# Side-chain substitutions in a minibinder against an HTH cro/C1-type domain-containing protein

The target is a bacterial HTH cro/C1-type domain-containing protein.

Target sequence: MKNKSVNLDTILSKELKNDGFRLAFDEHRFYLQIARLVSDLRARTGLSQVELAKKAGVSQPMIARLEKGDSRRTPTFDTIFRLLKVLGYTMSIHVQKEKRKIAA

Starting binder sequence: MKFVYEAEIDGEIVFVSIDPELSSPGVELLAIEDVTYPDKPALRSKFIKFRYRGEEYELSVHFLPTTSGTFLPAFVDLFKDGRFLSPAKIRVIQ

A model of the two together, with the target as the first chain:
Amino acid sequence: MKNKSVNLDTILSKELKNDGFRLAFDEHRFYLQIARLVSDLRARTGLSQVELAKKAGVSQPMIARLEKGDSRRTPTFDTIFRLLKVLGYTMSIHVQKEKRKIAA
Amino acid sequence: MKFVYEAEIDGEIVFVSIDPELSSPGVELLAIEDVTYPDKPALRSKFIKFRYRGEEYELSVHFLPTTSGTFLPAFVDLFKDGRFLSPAKIRVIQ
Repeated sequence: MKNKSVNLDTILSKELKNDGFRLAFDEHRFYLQIARLVSDLRARTGLSQVELAKKAGVSQPMIARLEKGDSRRTPTFDTIFRLLKVLGYTMSIHVQKEKRKIAA
Repeated sequence: MKFVYEAEIDGEIVFVSIDPELSSPGVELLAIEDVTYPDKPALRSKFIKFRYRGEEYELSVHFLPTTSGTFLPAFVDLFKDGRFLSPAKIRVIQ
């Protein structure tokens, strides 16, 4: 298909039927949800990335990478929890059983 | 296959592509960083800094491989000064 402009959502919908693609898609979507949450909450509190990093005991480049979804040196669960606590939030977790075994 | 990202800036739809002929007039590409992840070989990212109407922005584009092995952009986010603004839409040009 050449010289045709299409919205990528149609192509993605077909690929999401594949278990391998869906796993990778869901995994990165989860990381991006955390990234956007940290970015949004930091903006709401008025903290700079440097100030958040200092309060949380991490480097500013780690905050910058996290917030833009750069998955180099993905933060640990403890680090995410600490970032949210510094921002004034407490995390609770809910999980559901999936119908399919996830392929790696 | 070429990709065009539709970013909303101040209520206007702005087209951004690494191919400058596909970008909206006035979009100036400043830097493109391609990133791979050794521990996540199925994930690739491209971080595109651009200027539009005198202001600098960044698109974070994250690619995943299809079953054929072609990498497609699955997530695109618009940033200004390190702050997430909104997701962008993705168009494919062939």

All structures and binding outcomes described here are computational predictions, and none has been measured.

## The surface facing target Lys68

Round 1 combines p.Phe47Trp and p.Phe79Glu in the binder. Phe47 lies against target Lys68 and Asp70, and Phe79 against target Glu67 and Lys68. The predicted effect is strongly negative. Glu79 forms a salt bridge with target Lys68, but Trp47 loses target Asp70, binder Glu33 and Val35 release target Arg72, and binder Ser60 loses its hydrogen bond to the Lys68 backbone. The larger ring, the new charge or both may unsettle this patch.

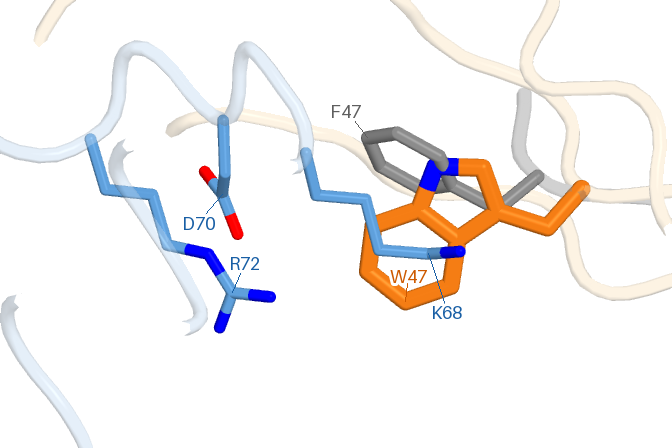
The p.Phe47Trp site, with the old side chain in gray, the new one in orange and target Lys68, Asp70 and Arg72 in blue. These views use one predicted model apiece and draw its polar contacts as dashes; the text counts only contacts that most of the models share.

Round 2 pairs p.Glu58Val, which removes a salt bridge to target Lys68, with p.Phe79Leu, which replaces the ring beside target Glu67 and Lys68. The variant outperforms the start in silico and becomes the working design. Val58 makes no lasting contact, Leu79 retains target Lys68, and binder Glu33 now pairs with that lysine, perhaps compensating for the lost acid.

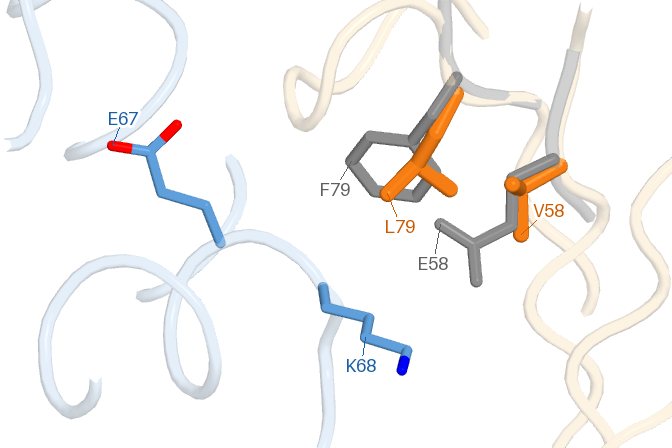
The substitutions p.Phe79Leu and p.Glu58Val beside target Glu67 and Lys68.

In round 3, p.Phe47Asn replaces the ring against target Lys68 and Asp70, and p.Thr66Arg alters a contact with target Glu15. The pair ranks far worse than the working design. Arg66 gains a salt bridge to that glutamate, but Asn47 disengages, and binder Glu33 loses its pairing with target Lys68 and Arg72. A small amide probably cannot supply the nonpolar surface that supports these neighbours.

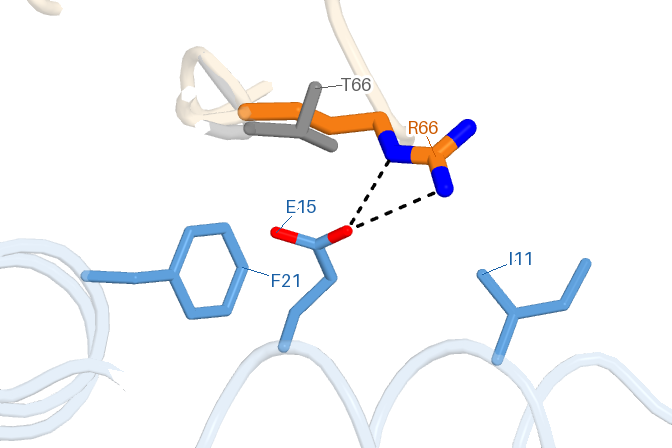
The p.Thr66Arg site with target Ile11, Glu15 and Phe21.

## The target helices and the adjoining loop

Round 4 introduces p.Ser45Gln, at a position with no stable partner, and p.Arg83Gly, which removes a side chain resting on target Ala43. Together they are expected to hurt considerably. Gln45 hydrogen-bonds to the backbone of target Gly69 and Ser71, while Gly83 only grazes target Ser39, Arg42 and Glu67. Glycine may cost both packing and strand rigidity, although its effect is not isolated.

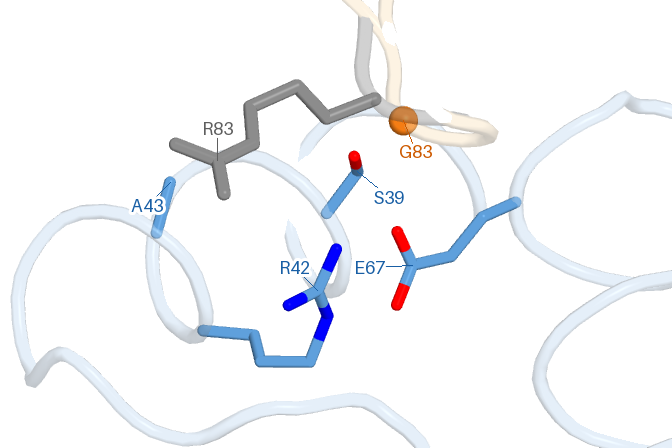
The p.Arg83Gly site with target Ser39, Arg42, Ala43 and Glu67.

Round 5 tests p.Phe75Glu and p.Ile90Lys. Binder Phe75 sits among target Phe25, His28, Arg29 and Leu32, and Ile90 meets target Leu8 through packing and a backbone hydrogen bond. The variant underperforms in silico. Glu75 forms salt bridges with target Arg29 and Arg36 but leaves His28, while Lys90 keeps its contacts and pairs with target Asp9. The new ion pairs apparently do not repay the loss of hydrophobic surface.

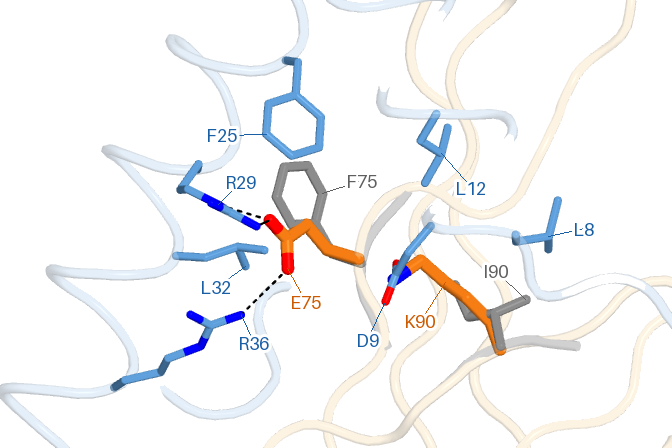
The substitutions p.Phe75Glu and p.Ile90Lys among target Leu8, Asp9, Phe25, Arg29, Leu32 and Arg36.

Round 6 changes binder loops through p.Tyr37Gln and p.Thr67Arg. Tyr37 covers target Ser71 and Arg72 and hydrogen-bonds to the Ser71 backbone; Thr67 touches target Asn18 and bonds through its own backbone to target Glu15. The result ranks far worse. Both hydrogen bonds disappear, leaving Gln37 against target Arg72 and Arg67 against target Asn18, and binder Glu33 loses its bridge to Arg72. Flexible replacements may position these loops less well.

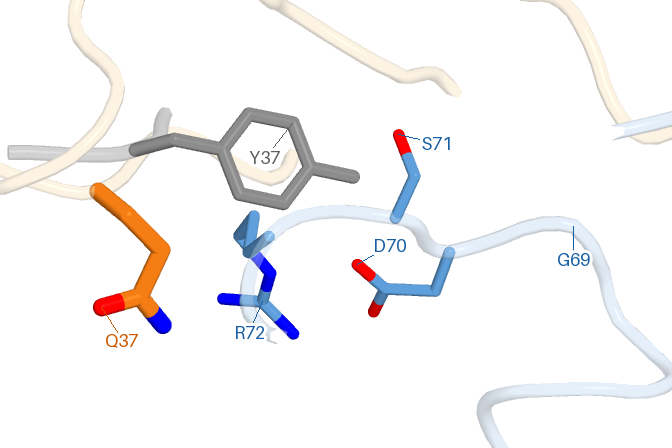
The p.Tyr37Gln site beside target Gly69, Asp70, Ser71 and Arg72.

Round 7 applies p.Phe75Tyr to the ring among target Phe25, His28, Arg29 and Leu32, and p.Ile93His to a residue against target Asn3 and Ser5. The predicted effect is markedly negative. Tyr75 keeps the ring contacts and bonds to the target Phe25 backbone, but His93 makes only glancing contact, and binder Gln94 loses its backbone pairing with target Lys4. Burying a hydroxyl or loosening the terminal strand could be responsible.

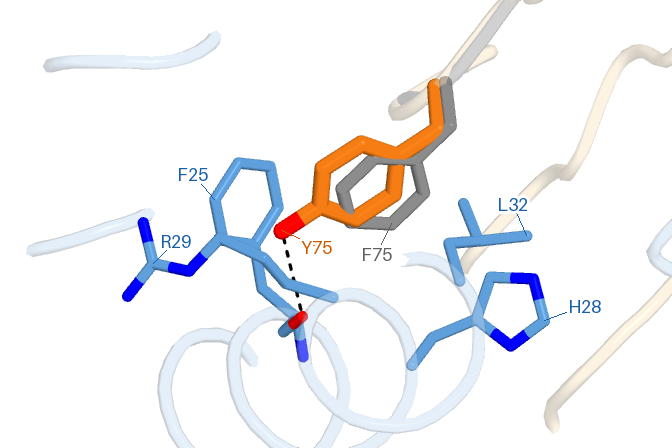
The p.Phe75Tyr site among target Phe25, His28, Arg29 and Leu32.

Round 8 combines p.Pro20Glu, in a loop without lasting target contact, and p.Ala74Val, against target Phe25. This variant ranks better, and both substitutions enter the working design. Glu20 remains unengaged and Val74 stays on Phe25, while binder Leu72 reaches target Leu8 and binder Thr67 adds hydrogen bonding and packing with target Glu15. Valine suits a strand and may fill the space better, but a contribution from Glu20 cannot be excluded.

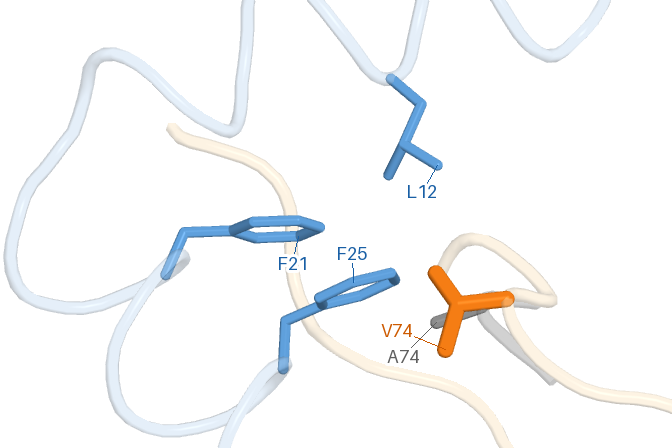
The p.Ala74Val site with target Leu12, Phe21 and Phe25.

## The edge near target Arg36 and the periphery

Round 9 makes p.Glu8Asp, p.Thr70Ser and p.Pro87Glu, all at binder positions lacking a stable target partner. The ranking is essentially unchanged, and none is retained. Asp8 and Ser70 stay unengaged, whereas Glu87 forms a salt bridge with target Arg36. That arginine already pairs with binder Asp77, so another acid may add little.

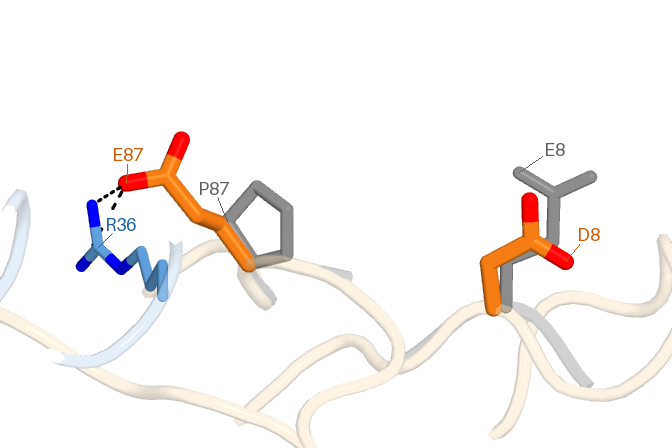
The substitutions p.Pro87Glu and p.Glu8Asp, shown with target Arg36.

Round 10 joins p.Val76Ala and p.Pro87Glu, both at unengaged positions, to p.Arg83Leu, against target Ala43. The predicted effect is neutral, so the working design stands. Leu83 preserves that contact and Glu87 again pairs with target Arg36, while contacts with target Leu8, Glu15 and Gln49 are lost elsewhere. Position 83 may need aliphatic bulk more than charge.

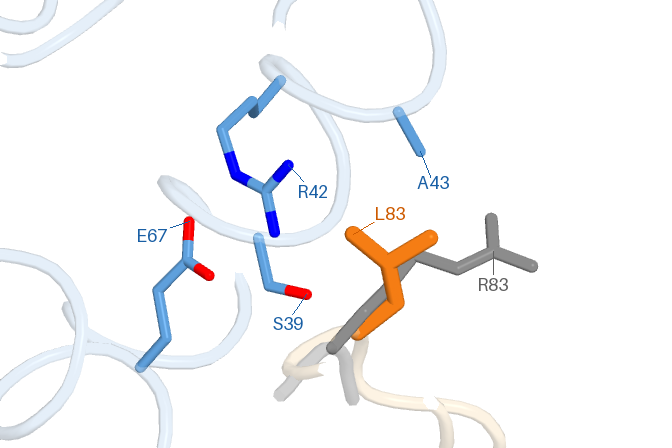
The p.Arg83Leu site with target Ser39, Arg42, Ala43 and Glu67.

Round 11 brings p.Leu43Ala, p.Asp77Ala and p.Arg83Glu to residues that respectively touch target His28, pair with Arg36 and rest on Ala43. The variant underperforms severely in silico. Binder Ala43 scarcely reaches the histidine, Ala77 has no partner, and Glu83 merely brushes target Ser39 and Arg42. Binder His62 also loses target His28. The penalty plausibly reflects several weakened sites at once.

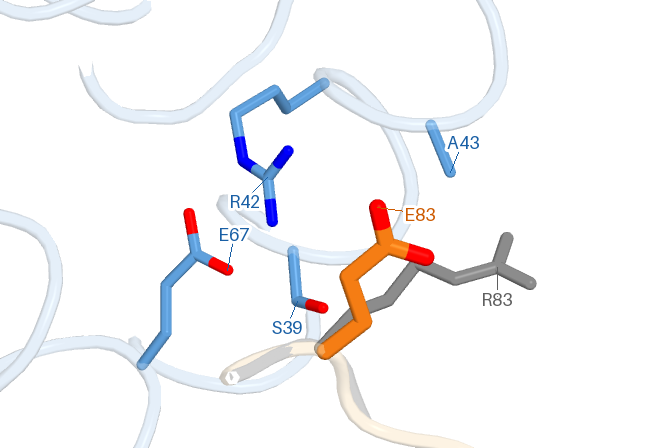
The p.Arg83Glu site with target Ser39, Arg42, Ala43 and Glu67.

Round 12 tests p.Ile32Val in a binder strand and p.Asp81Asn in a loop, where neither original residue holds the target. The variant ranks about the same and is not kept. The replacements are equally unengaged, and only the packing of binder Thr67 against target Glu15 lapses. Conservative changes here appear to be tolerated.

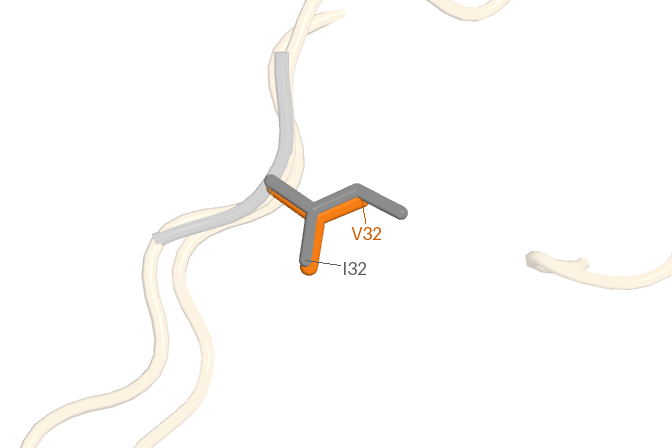
The p.Ile32Val site, with no target residue near enough to be drawn.

## Around target His28, Glu15 and Ser71

Round 13 comprises p.Leu43Pro, p.Thr67Ala and p.Arg91Tyr. Leu43 touches target His28, Thr67 engages target Glu15 and Asn18, and Arg91 skims target Ser5. The combination is expected to hurt. Pro43 still meets the histidine and Tyr91 finds target Asn7, but Ala67 gives up the hydrogen bonds to Glu15. Either the missing hydroxyl or a proline within a strand could explain the decline.

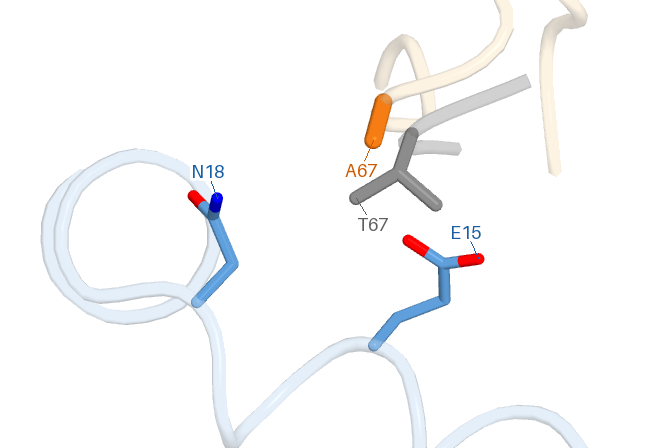
The p.Thr67Ala site beside target Glu15 and Asn18.

In round 14, p.Tyr37Phe removes the hydroxyl from the residue bonded to the target Ser71 backbone, and p.Phe47Ile replaces the ring against target Lys68 and Asp70. The variant ranks far worse. Phe37 covers target Asp70, Ser71 and Arg72 without the hydrogen bond, Ile47 touches only Asp70, and binder Glu33 loses target Lys68. Hydrophobicity alone seems insufficient for this pair of positions.

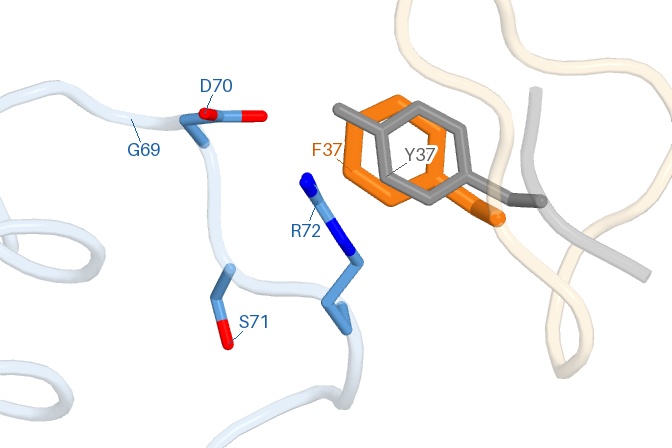
The p.Tyr37Phe site beside target Gly69, Asp70, Ser71 and Arg72.

Round 15 combines p.Leu43Met, facing target His28, p.Phe47Thr, facing target Lys68 and Asp70, and p.Arg91Leu, loosely adjoining target Ser5. The predicted effect is strongly negative. Met43 shifts to target Ser71, Leu91 settles against Ser5, and Thr47 disengages. Binder Glu33 loses its salt bridges and Val35 leaves target Arg72. Every replacement of Phe47 coincides with a lost Glu33 salt bridge, suggesting that the ring organizes this region, although it is never changed alone.

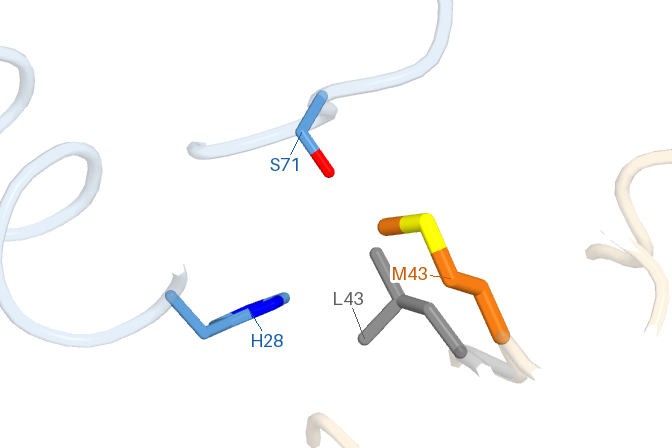
The p.Leu43Met site with target His28 and Ser71.

## The rim near target Phe21, Arg36 and Gln49

Round 16 makes p.Glu8Asp and p.Pro87Glu at unengaged positions, together with p.Pro65Lys at a residue that grazes target Phe21. The variant outperforms the working design in silico and replaces it. Glu87 pairs with target Arg36, Asp8 has no partner, and Lys65 remains marginal. Round 9 differs only in carrying p.Thr70Ser instead of p.Pro65Lys, so removing a strand proline may help, or Ser70 may have masked a gain. The contacts do not settle the question.

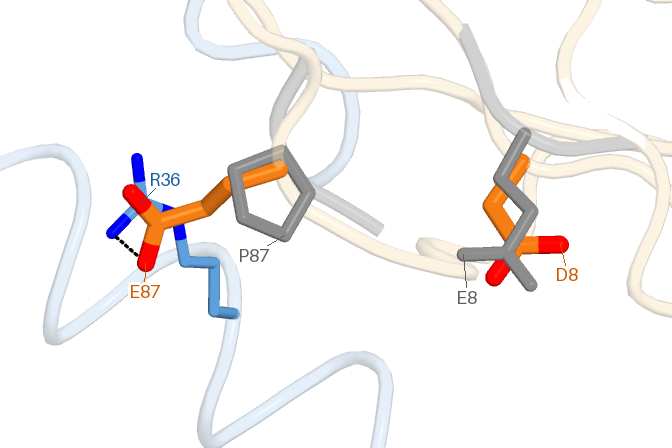
Target Arg36 with the substitutions p.Pro87Glu and p.Glu8Asp.

Round 17 pairs p.Leu43Asn, against target His28, with p.Gly82Lys, at a loop residue whose backbone bonds to target Gln49. The variant ranks worse. Asn43 exchanges packing for a hydrogen bond to the histidine, Lys82 touches Gln49 and bonds through its backbone to target Arg42, and binder Tyr37 loses its bond to target Ser71. A polar contact may be a poor substitute for leucine, or the loop may need the flexibility of glycine.

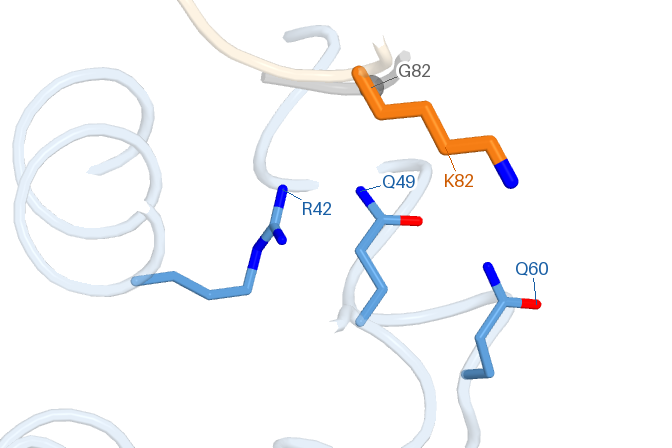
The p.Gly82Lys site with target Arg42, Gln49 and Gln60.

## The interface as a whole

The best design is that of round 16, which ranks far better than the start and has a confidently predicted interface. It carries p.Glu8Asp, p.Pro20Glu, p.Glu58Val, p.Pro65Lys, p.Ala74Val, p.Phe79Leu and p.Pro87Glu.

Final binder sequence: MKFVYEADIDGEIVFVSIDEELSSPGVELLAIEDVTYPDKPALRSKFIKFRYRGEEYVLSVHFLKTTSGTFLPVFVDLLKDGRFLSEAKIRVIQ

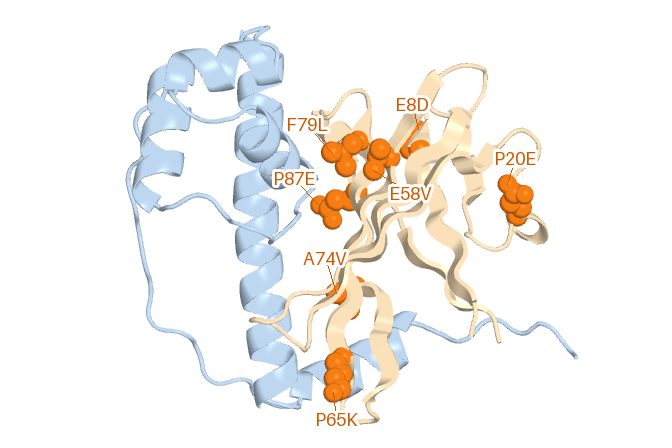
The final complex, with the target in pale blue, the binder in pale orange and side chains that differ from the start as orange spheres.

The predictions favor a hydrophobic centre, with binder Leu64, Val74 and Phe75 around target Phe25, and binder Leu43 and His62 against target His28. Along target Lys68 to Arg72, they favor a phenyl ring at binder position 47, a hydrogen-bonding tyrosine at 37, an acid at 33 and leucine at 79. At the margins, the preferred binder offers Thr67 to target Glu15, acids at 77 and 87 to target Arg36, aliphatic bulk at 83 to target Ala43, and a terminal segment that pairs with the backbone of target Lys4 and Val6.

Because substitutions always come in groups, these preferences are inferences. They argue against replacing binder Phe47 or Tyr37, adding polarity at 75, shortening the side chains at 43, 67 or 77, and placing glycine or an acid at 83. Above all, they favor preserving existing packing over trading it for a new salt bridge or hydrogen bond.